# Nanobody substitutions against an Ottowia peptidoglycan-binding domain protein

The target is a peptidoglycan-binding domain-containing protein from Ottowia, possibly a single domain of it. Its site centres on the end of a helix and the loop that follows.

Target sequence: MVTAPLPGRPEPAPVVAPARLTLRDAQTRLNGMGYDAGPADGVVGRRTAAALRAFQRDHGLPDSGRLDEATRQALTAPR

Starting nanobody (VHH): QVQLQESGGGLVQAGGSLRLSCAKSGRTLIILAMGWFRQAPGKEREFVAAIRWSSGKTNYADSVKGRFTILRDKGMNTAYLQMNSLEPEDTAVYYCAAYGLGPDGVSYSEFWGQGTQVTVSS

This is the structural model for those sequences.
């Protein structure tokens, strides 16, 4: 049991939306999806920026190389 | 339910080779990529290699470049990791991962295998 509501309480709300994707999580997902982001260390280096640009281009986003809100959303719904 | 089954692990002497396989079965999944991660005792799980399913494009962790090759067989829904020139530092549990779209065609899904032990003795 990760966390269960106490008996007698209203049914819990739908699962809380996950916290915003961290840079480290994004690096891990980029690597696993075949975009070379380098080590998943939470730091934007050259490889991470290049991987972000490649991912952004493949998903029709401006290829800024930054983990912006649109890119976070696309990393959770790949296209 | 999606299942990933790893095989090919074992004990090998330094300098030797092993080939891991990871076969996807079960529920339909639009596979976007498959890859391998590994975890040595007392360490965090680390990325090893990945292959984009449609294009076949690969990427590798720096520590394995030139020694490991990831391959895929789209017809068998299987990824392979050919590991050559193995070193004791490659000793770890190797986990297969698959990334894809679920039945709604938009939700990201990731699945993990149970892991296969690779032990490299000096």
């Amino acid at each position: 049991m990760v966390t269960a509501p106490l008996p007698g309480r209203p049914e819990p709300a739908p699962v809380v939306a996950p916290a915003r994707l961290t840079l480290r999580d994004a690096q891990t997902r980029l690597n696993g999806m075949g975009y070379d982001a380098g080590p998943a260390d939470g730091v934007v280096g050259r490889r991470t920026a290049a991987a972000l640009r490649a991912f952004q281009r493949d998903h029709g986003l401006p290829d800024s190389g930054r983990l912006d809100e649109a890119t976070r959303q696309a990393l959770t719904a790949p296209r | 339910q999606v299942q990933l089954q790893e095989s090919g692990g074992g004990l090998v002497q330094a300098g030797g080779s092993l080939r891991l396989s990871c076969a996807k079965s079960g529920r339909t999944l639009i596979i976007l990529a498959m890859g391998w991660f590994r975890q040595a005792p007392g360490k965090e799980r680390e990325f090893v290699a990945a292959i984009r399913w449609s294009s076949g494009k690969t990427n590798y962790a720096d520590s394995v470049k030139g020694r490991f090759t990831i391959l895929r067989d789209k017809g068998m829904n299987t990824a392979y990791l050919q590991m050559n020139s193995l070193e004791p530092e490659d000793t770890a549990v190797y986990y297969c991962a698959a990334y894809g779209l679920g039945p709604d065609g938009v939700s990201y899904s990731e699945f993990w295998g149970q892991g296969t032990q690779v032990t490299v003795s000096s």

Every structure and binding outcome here comes from computation, not experiment. Numbering is sequential along each chain and follows no antibody scheme.

At the start, binder framework residues F37 and F47 lie against the target helix at T28, N31 and G32. Binder A50 and Y99 also meet target G32, while binder A33 and Y108 touch target M33. From CDR2, R52 and N59 cover the target loop from G34 to D36.

## Trial 1: V106S and Y108F

The predicted binding outlook for V106S with Y108F is positive. In CDR3, Y108 touches only target M33, whereas F108, lacking the hydroxyl, also reaches R29, L75 and T76. Binder position 106 makes no steady contact either way. A better fit to this largely nonpolar patch is plausible, though neither substitution is tested alone. Both carry forward.

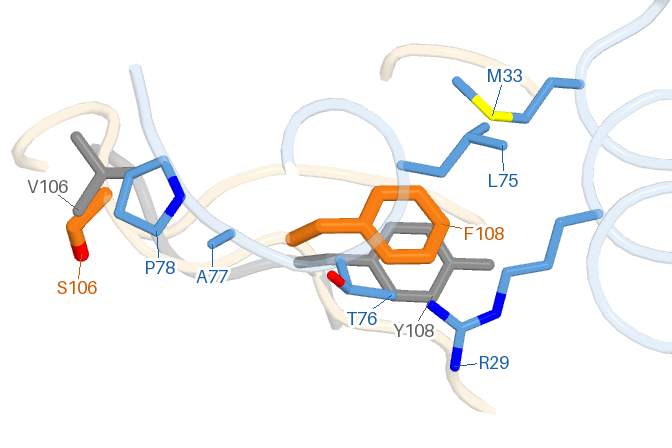
Y108F and V106S near target R29, M33, L75 and T76, with old side chains gray, new ones orange and target residues blue. In every panel, a dashed line is a polar contact in that particular model; only those that persist from model to model count as bonds in the text.

## Trial 2: E110K

E110K leaves the binder's modelled hold looser than that of the running best. E110 in CDR3 forms a salt bridge with target R29, while lysine only grazes target A77, and binder F108 loses target T76. Removing the charge pair probably explains the decline.

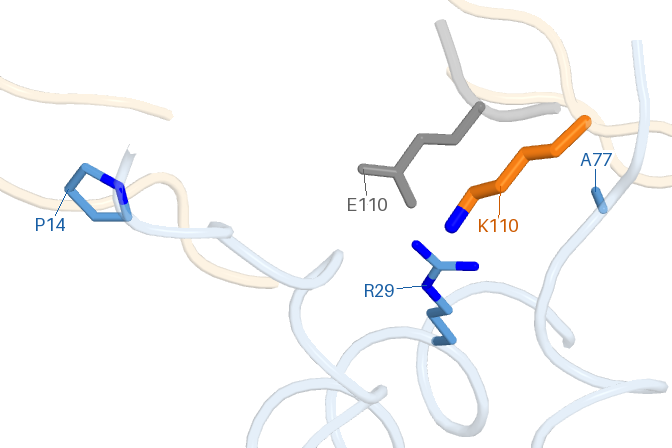
E110K beside target P14, R29 and A77.

## Trial 3: N59D

Following N59D, the binder is expected to bind far less tightly. N59 rests on target G34 and D36, but the variant has no reliable pose. Placing a negative charge beside D36 is the likely problem.

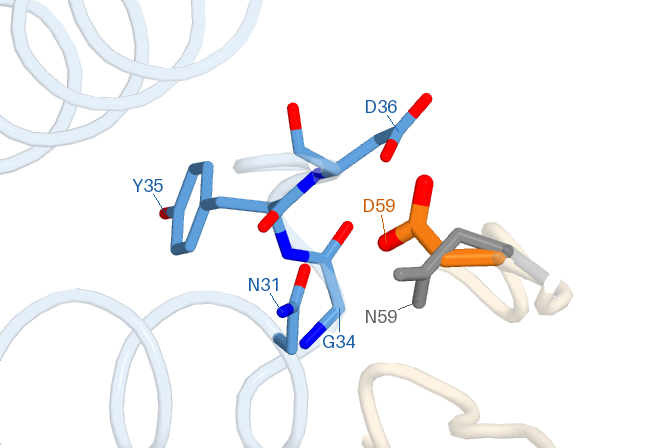
N59D overlaid on the earlier pose, with target N31, G34, Y35 and D36.

## Trial 4: S106G

Introduced into the binder, S106G roughly conserves predicted affinity. Neither residue keeps a target contact, which suggests that this CDR3 serine contributes little directly. The running best retains S106.

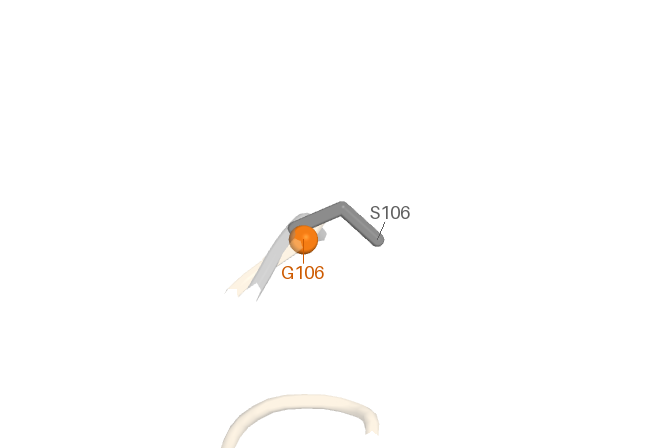
S106G, with the old binder overlaid on the new pose and no target residue near enough to draw.

## Trial 5: S106R and E110L

With S106R and E110L, computed binding comes out far weaker than for the running best. Binder R106 only brushes target P78, and leucine gives up the salt bridge to target R29 for no steady contact. The pose shifts, and binder F108 loses target T76. The missing bridge is a plausible cause, but the arginine may contribute.

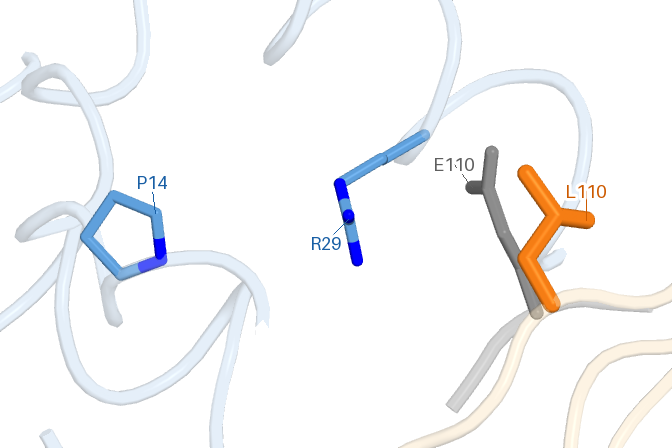
E110L beside target P14 and R29.

## Trial 6: G100F and E110W

The predicted outlook for G100F with E110W is strongly negative. In CDR3, F100 finds no lasting partner, while W110 lies on target G32 and M33 instead of pairing with R29. The binder shifts, its Y99 leaving target G32 and its F108 leaving target T76. The added bulk apparently does not make up for these losses.

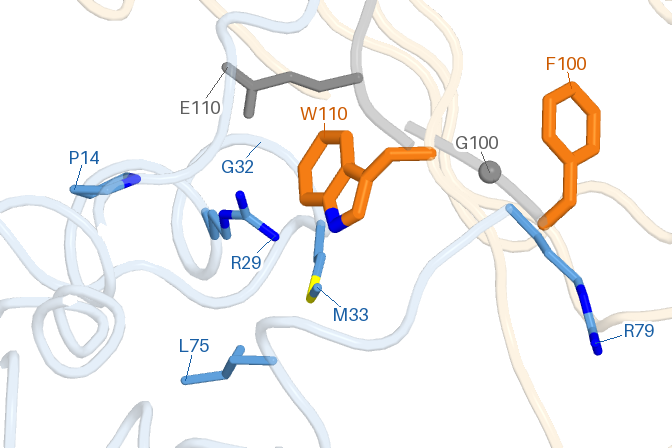
E110W and G100F with target R29, G32, M33 and L75.

## Trial 7: A33F

A33F leaves the modelled hold far looser. Binder A33, in CDR1, sits directly against target M33, and the variant cannot be placed with confidence. There is probably too little room for a ring against the end of the helix.

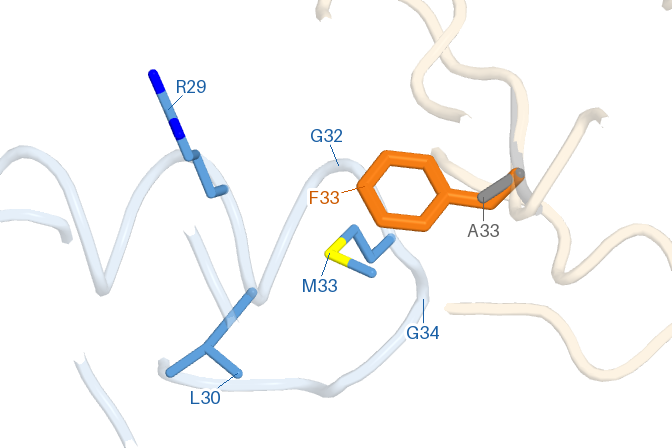
A33F overlaid on the earlier pose, with target R29, G32, M33 and G34.

## Trial 8: A33M and F108D

Following A33M and F108D, the binder is predicted to bind far less tightly. Both original residues touch target M33, and no dependable pose remains. The longer side chain may crowd the helix, and aspartate may bury a charge near target M33 and L75, but these effects cannot be separated.

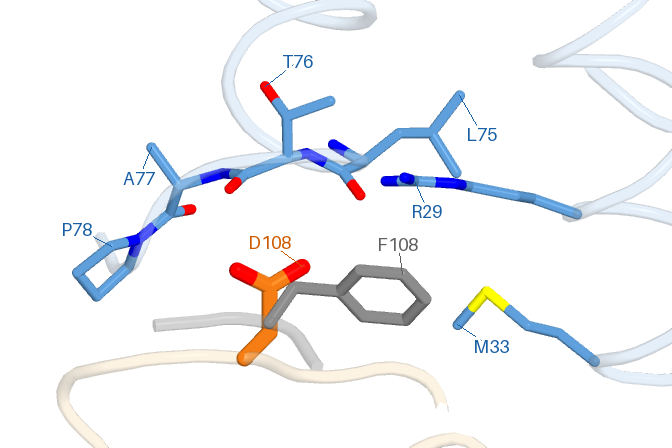
F108D overlaid on the earlier pose, with target R29, M33, L75 and T76.

## Trial 9: A33P and N59P

Together, A33P and N59P severely compromise computed affinity. Binder A33 meets target M33 and binder N59 meets target G34 and D36, whereas the variant's placement is uncertain. Proline restricts the backbone and removes its amide hydrogen, so either substitution could distort the binding face.

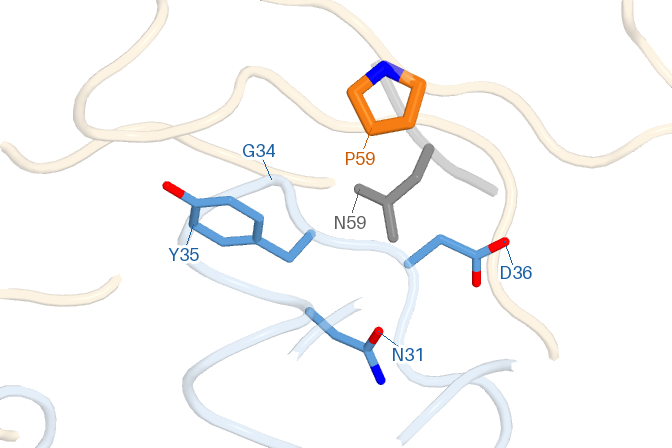
N59P beside target N31, G34, Y35 and D36.

## Trial 10: G105D

With G105D, predicted binding comes out weaker than for the running best. This CDR3 position has no steady target contact before or after, though binder F108 loses target T76. Direct contacts do not explain the result; the loop may need glycine's flexibility.

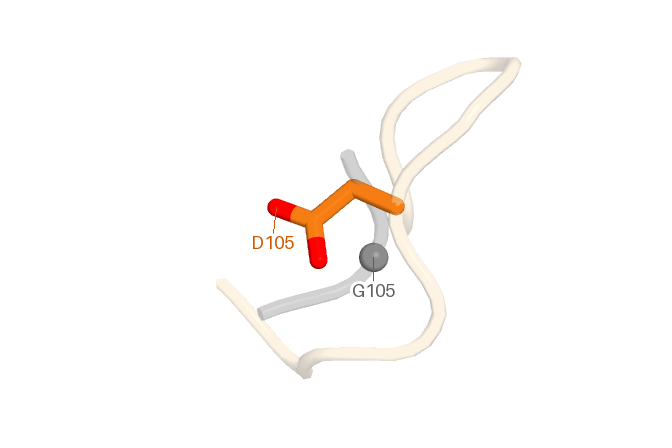
G105D, with no target residue near enough to draw.

## Trial 11: R52K

The computed binding outlook for R52K is negative. Lysine keeps the arginine's packing against target G34 and Y35 and its salt bridge with D58. However, a hydrogen bond to Y35 replaces the one to the G34 backbone, and binder F108 loses target T76. Arginine's hydrogen-bonding geometry seems to matter beyond its charge.

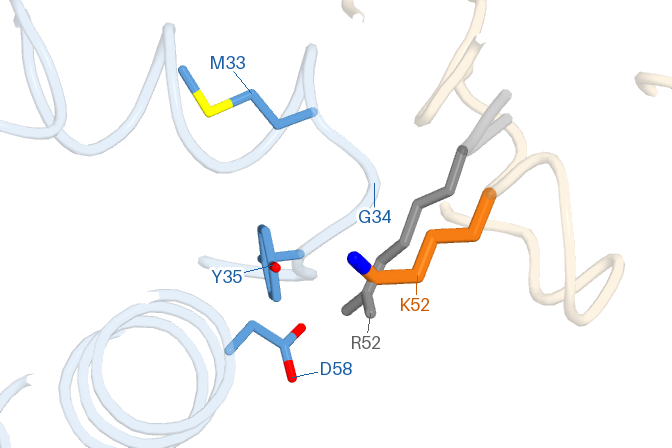
R52K with target M33, G34, Y35 and D58.

## Trial 12: R52L and F108L

R52L with F108L leaves the predicted hold far looser. No trustworthy pose emerges. Leucine cannot reproduce the bonds from binder R52 to target G34 and D58, which could be enough to explain the loss. The separate effect of F108L, beside target M33 and L75, is unknown.

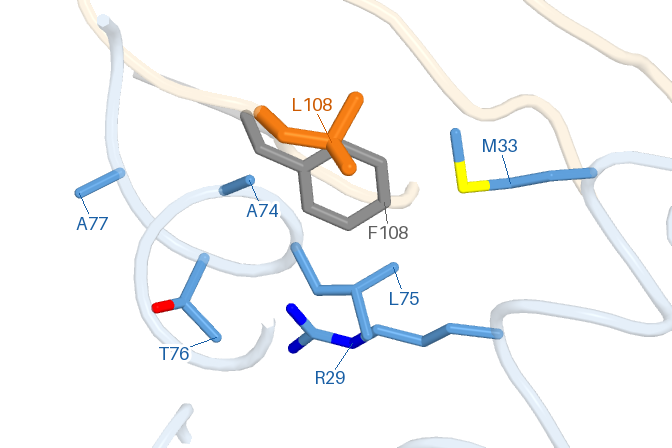
F108L overlaid on the earlier pose, with target R29, M33, L75 and T76.

## Trial 13: N59L

Following N59L, the binder is expected to bind more tightly. Leucine keeps the contacts with target G34 and D36 and adds N31. Elsewhere, binder E110 gains packing against target R29, while target R47 loses both its salt bridge with binder D62 and its proximity to the like-charged binder K65. A nonpolar side chain may cover this loop better, though the other changes could contribute. N59L carries forward.

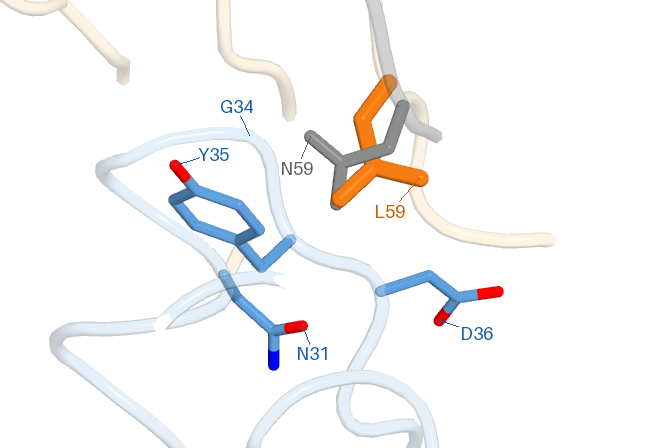
N59L beside target N31, G34, Y35 and D36.

## Trial 14: F108V

Introduced into the binder, F108V improves predicted affinity. In the running best, F108 touches target M33, L75, T76 and A77. In a shifted pose, valine nestles against target M33, F55 and L75, and its backbone hydrogen-bonds to the backbones of A74 and A77. Binder S107 also gains contact with those two alanines, while a salt bridge between binder E44 and target R24 is lost. The smaller hydrophobic side chain probably lets CDR3 approach closely enough for the backbones to pair. F108V carries forward.

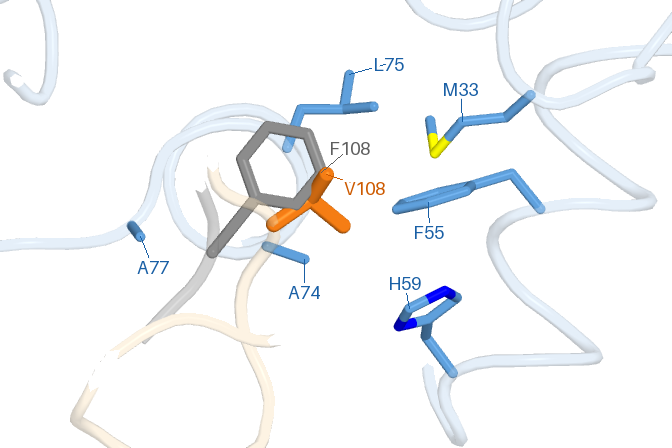
F108V, with the old binder overlaid on the new pose, near target M33, F55, A74, L75 and A77.

## Trial 15: L59K and Y99N

With L59K and Y99N, modelled binding comes out far weaker than for the running best. Binder L59 covers target G34 and D36, and Y99 in CDR3 spans target R29, G32 and M33. The variant has no reliable pose. Lost packing at either position could be responsible, despite lysine's potential attraction to D36.

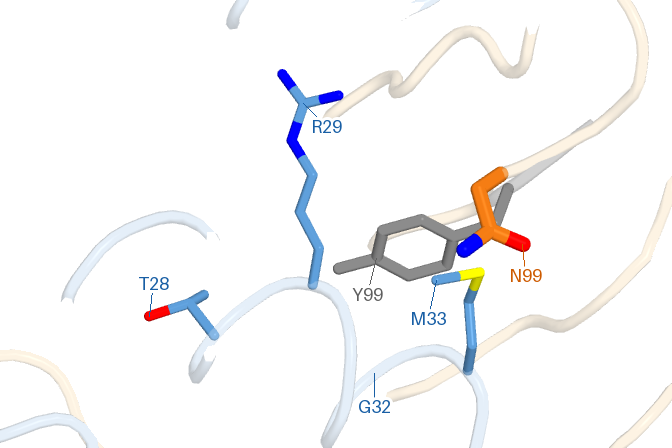
Y99N overlaid on the earlier pose, with target T28, R29, G32 and M33.

## Trial 16: S107Y and S109W

The predicted outlook for S107Y with S109W is strongly negative. These serines flank binder V108, with S107 against target A74 and A77 and S109 just reaching A77. The variant cannot be placed confidently, perhaps because one or both rings obstruct the loop's close approach.

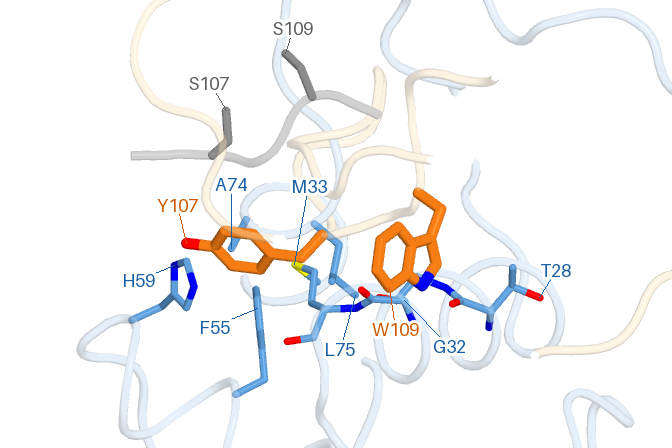
S107Y and S109W overlaid on the earlier pose, with target R29, M33, F55, A74 and L75.

## Trial 17: E110P

E110P leaves the computed hold far looser. Proline still touches target R29 but cannot form the salt bridge. As with the other substitutions at binder position 110, the lost charge pair is a likely cause, and backbone strain may add to it.

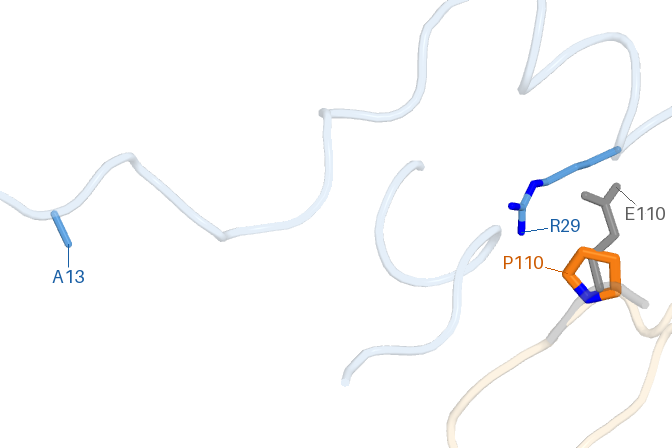
E110P beside target A13 and R29.

## Trial 18: G35D

Following G35D, the binder is predicted to bind far less tightly. Binder G35, in CDR1, only skims target G32, and the variant has no dependable pose. Aspartate probably forces bulk and charge into a confined space.

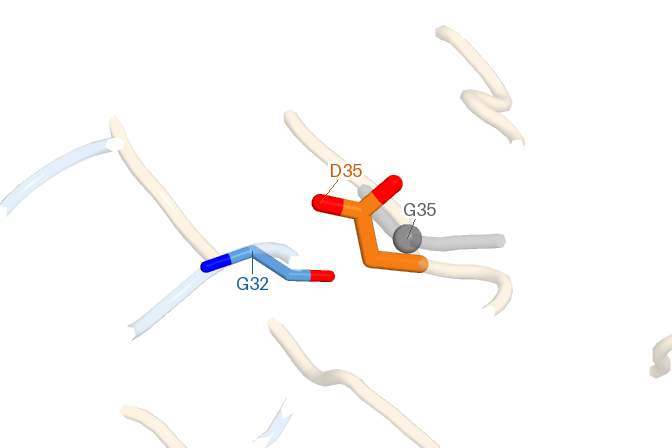
G35D beside target G32.

## Trial 19: S109E

S109E gives a predicted affinity that is about conserved. Glutamate rests against target A77, which serine only grazes, but the added contact brings no clear gain. The running best keeps S109 in CDR3.

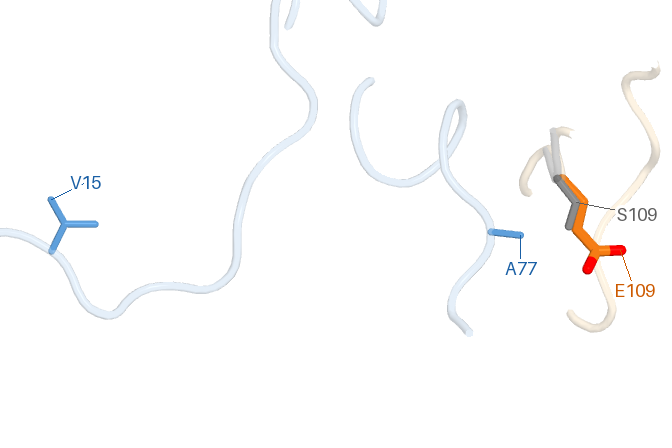
S109E beside target V15 and A77.

## The resulting design: N59L, V106S and Y108V

The overall best comes from trial 14. Its predicted binding is far better than that of the start, and its modelled interface is confident.

Final sequence: QVQLQESGGGLVQAGGSLRLSCAKSGRTLIILAMGWFRQAPGKEREFVAAIRWSSGKTLYADSVKGRFTILRDKGMNTAYLQMNSLEPEDTAVYYCAAYGLGPDGSSVSEFWGQGTQVTVSS

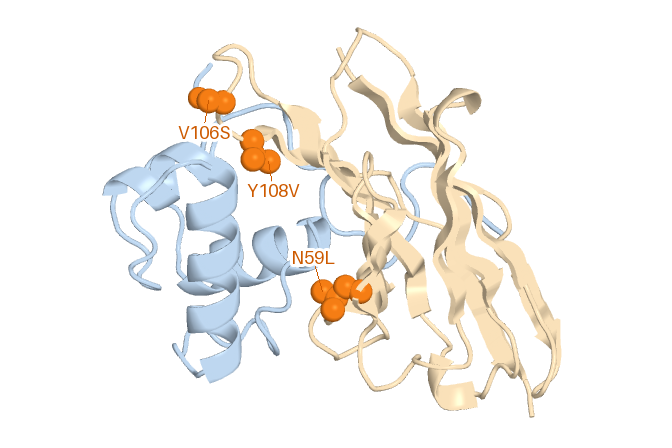
The final complex, with the target pale blue, the binder pale orange and side chains that differ from the start as orange spheres.

## What this target wants from a binder

The predictions favor a compact hydrophobic residue at binder position 108, where valine meets target M33, F55 and L75 while its backbone pairs with A74 and A77. They also favor two charged anchors: binder E110 against target R29, and binder R52 against target D58 and the G34 backbone, where even lysine falls short. At binder position 59, leucine does best among the residues tried over target G34 and D36.

The binder's aromatic F37, F47, Y99 and W112 cover the target helix, though none is tested alone, and its small A33, G35 and A50 appear to leave room for that helix. The predictions disfavor bulk at binder position 33, aspartate at 35, 59 or 105, and giving up the glutamate at 110. Prolines at 33 and 59 and large rings at 107 and 109 also fare poorly, although that evidence comes only from paired substitutions.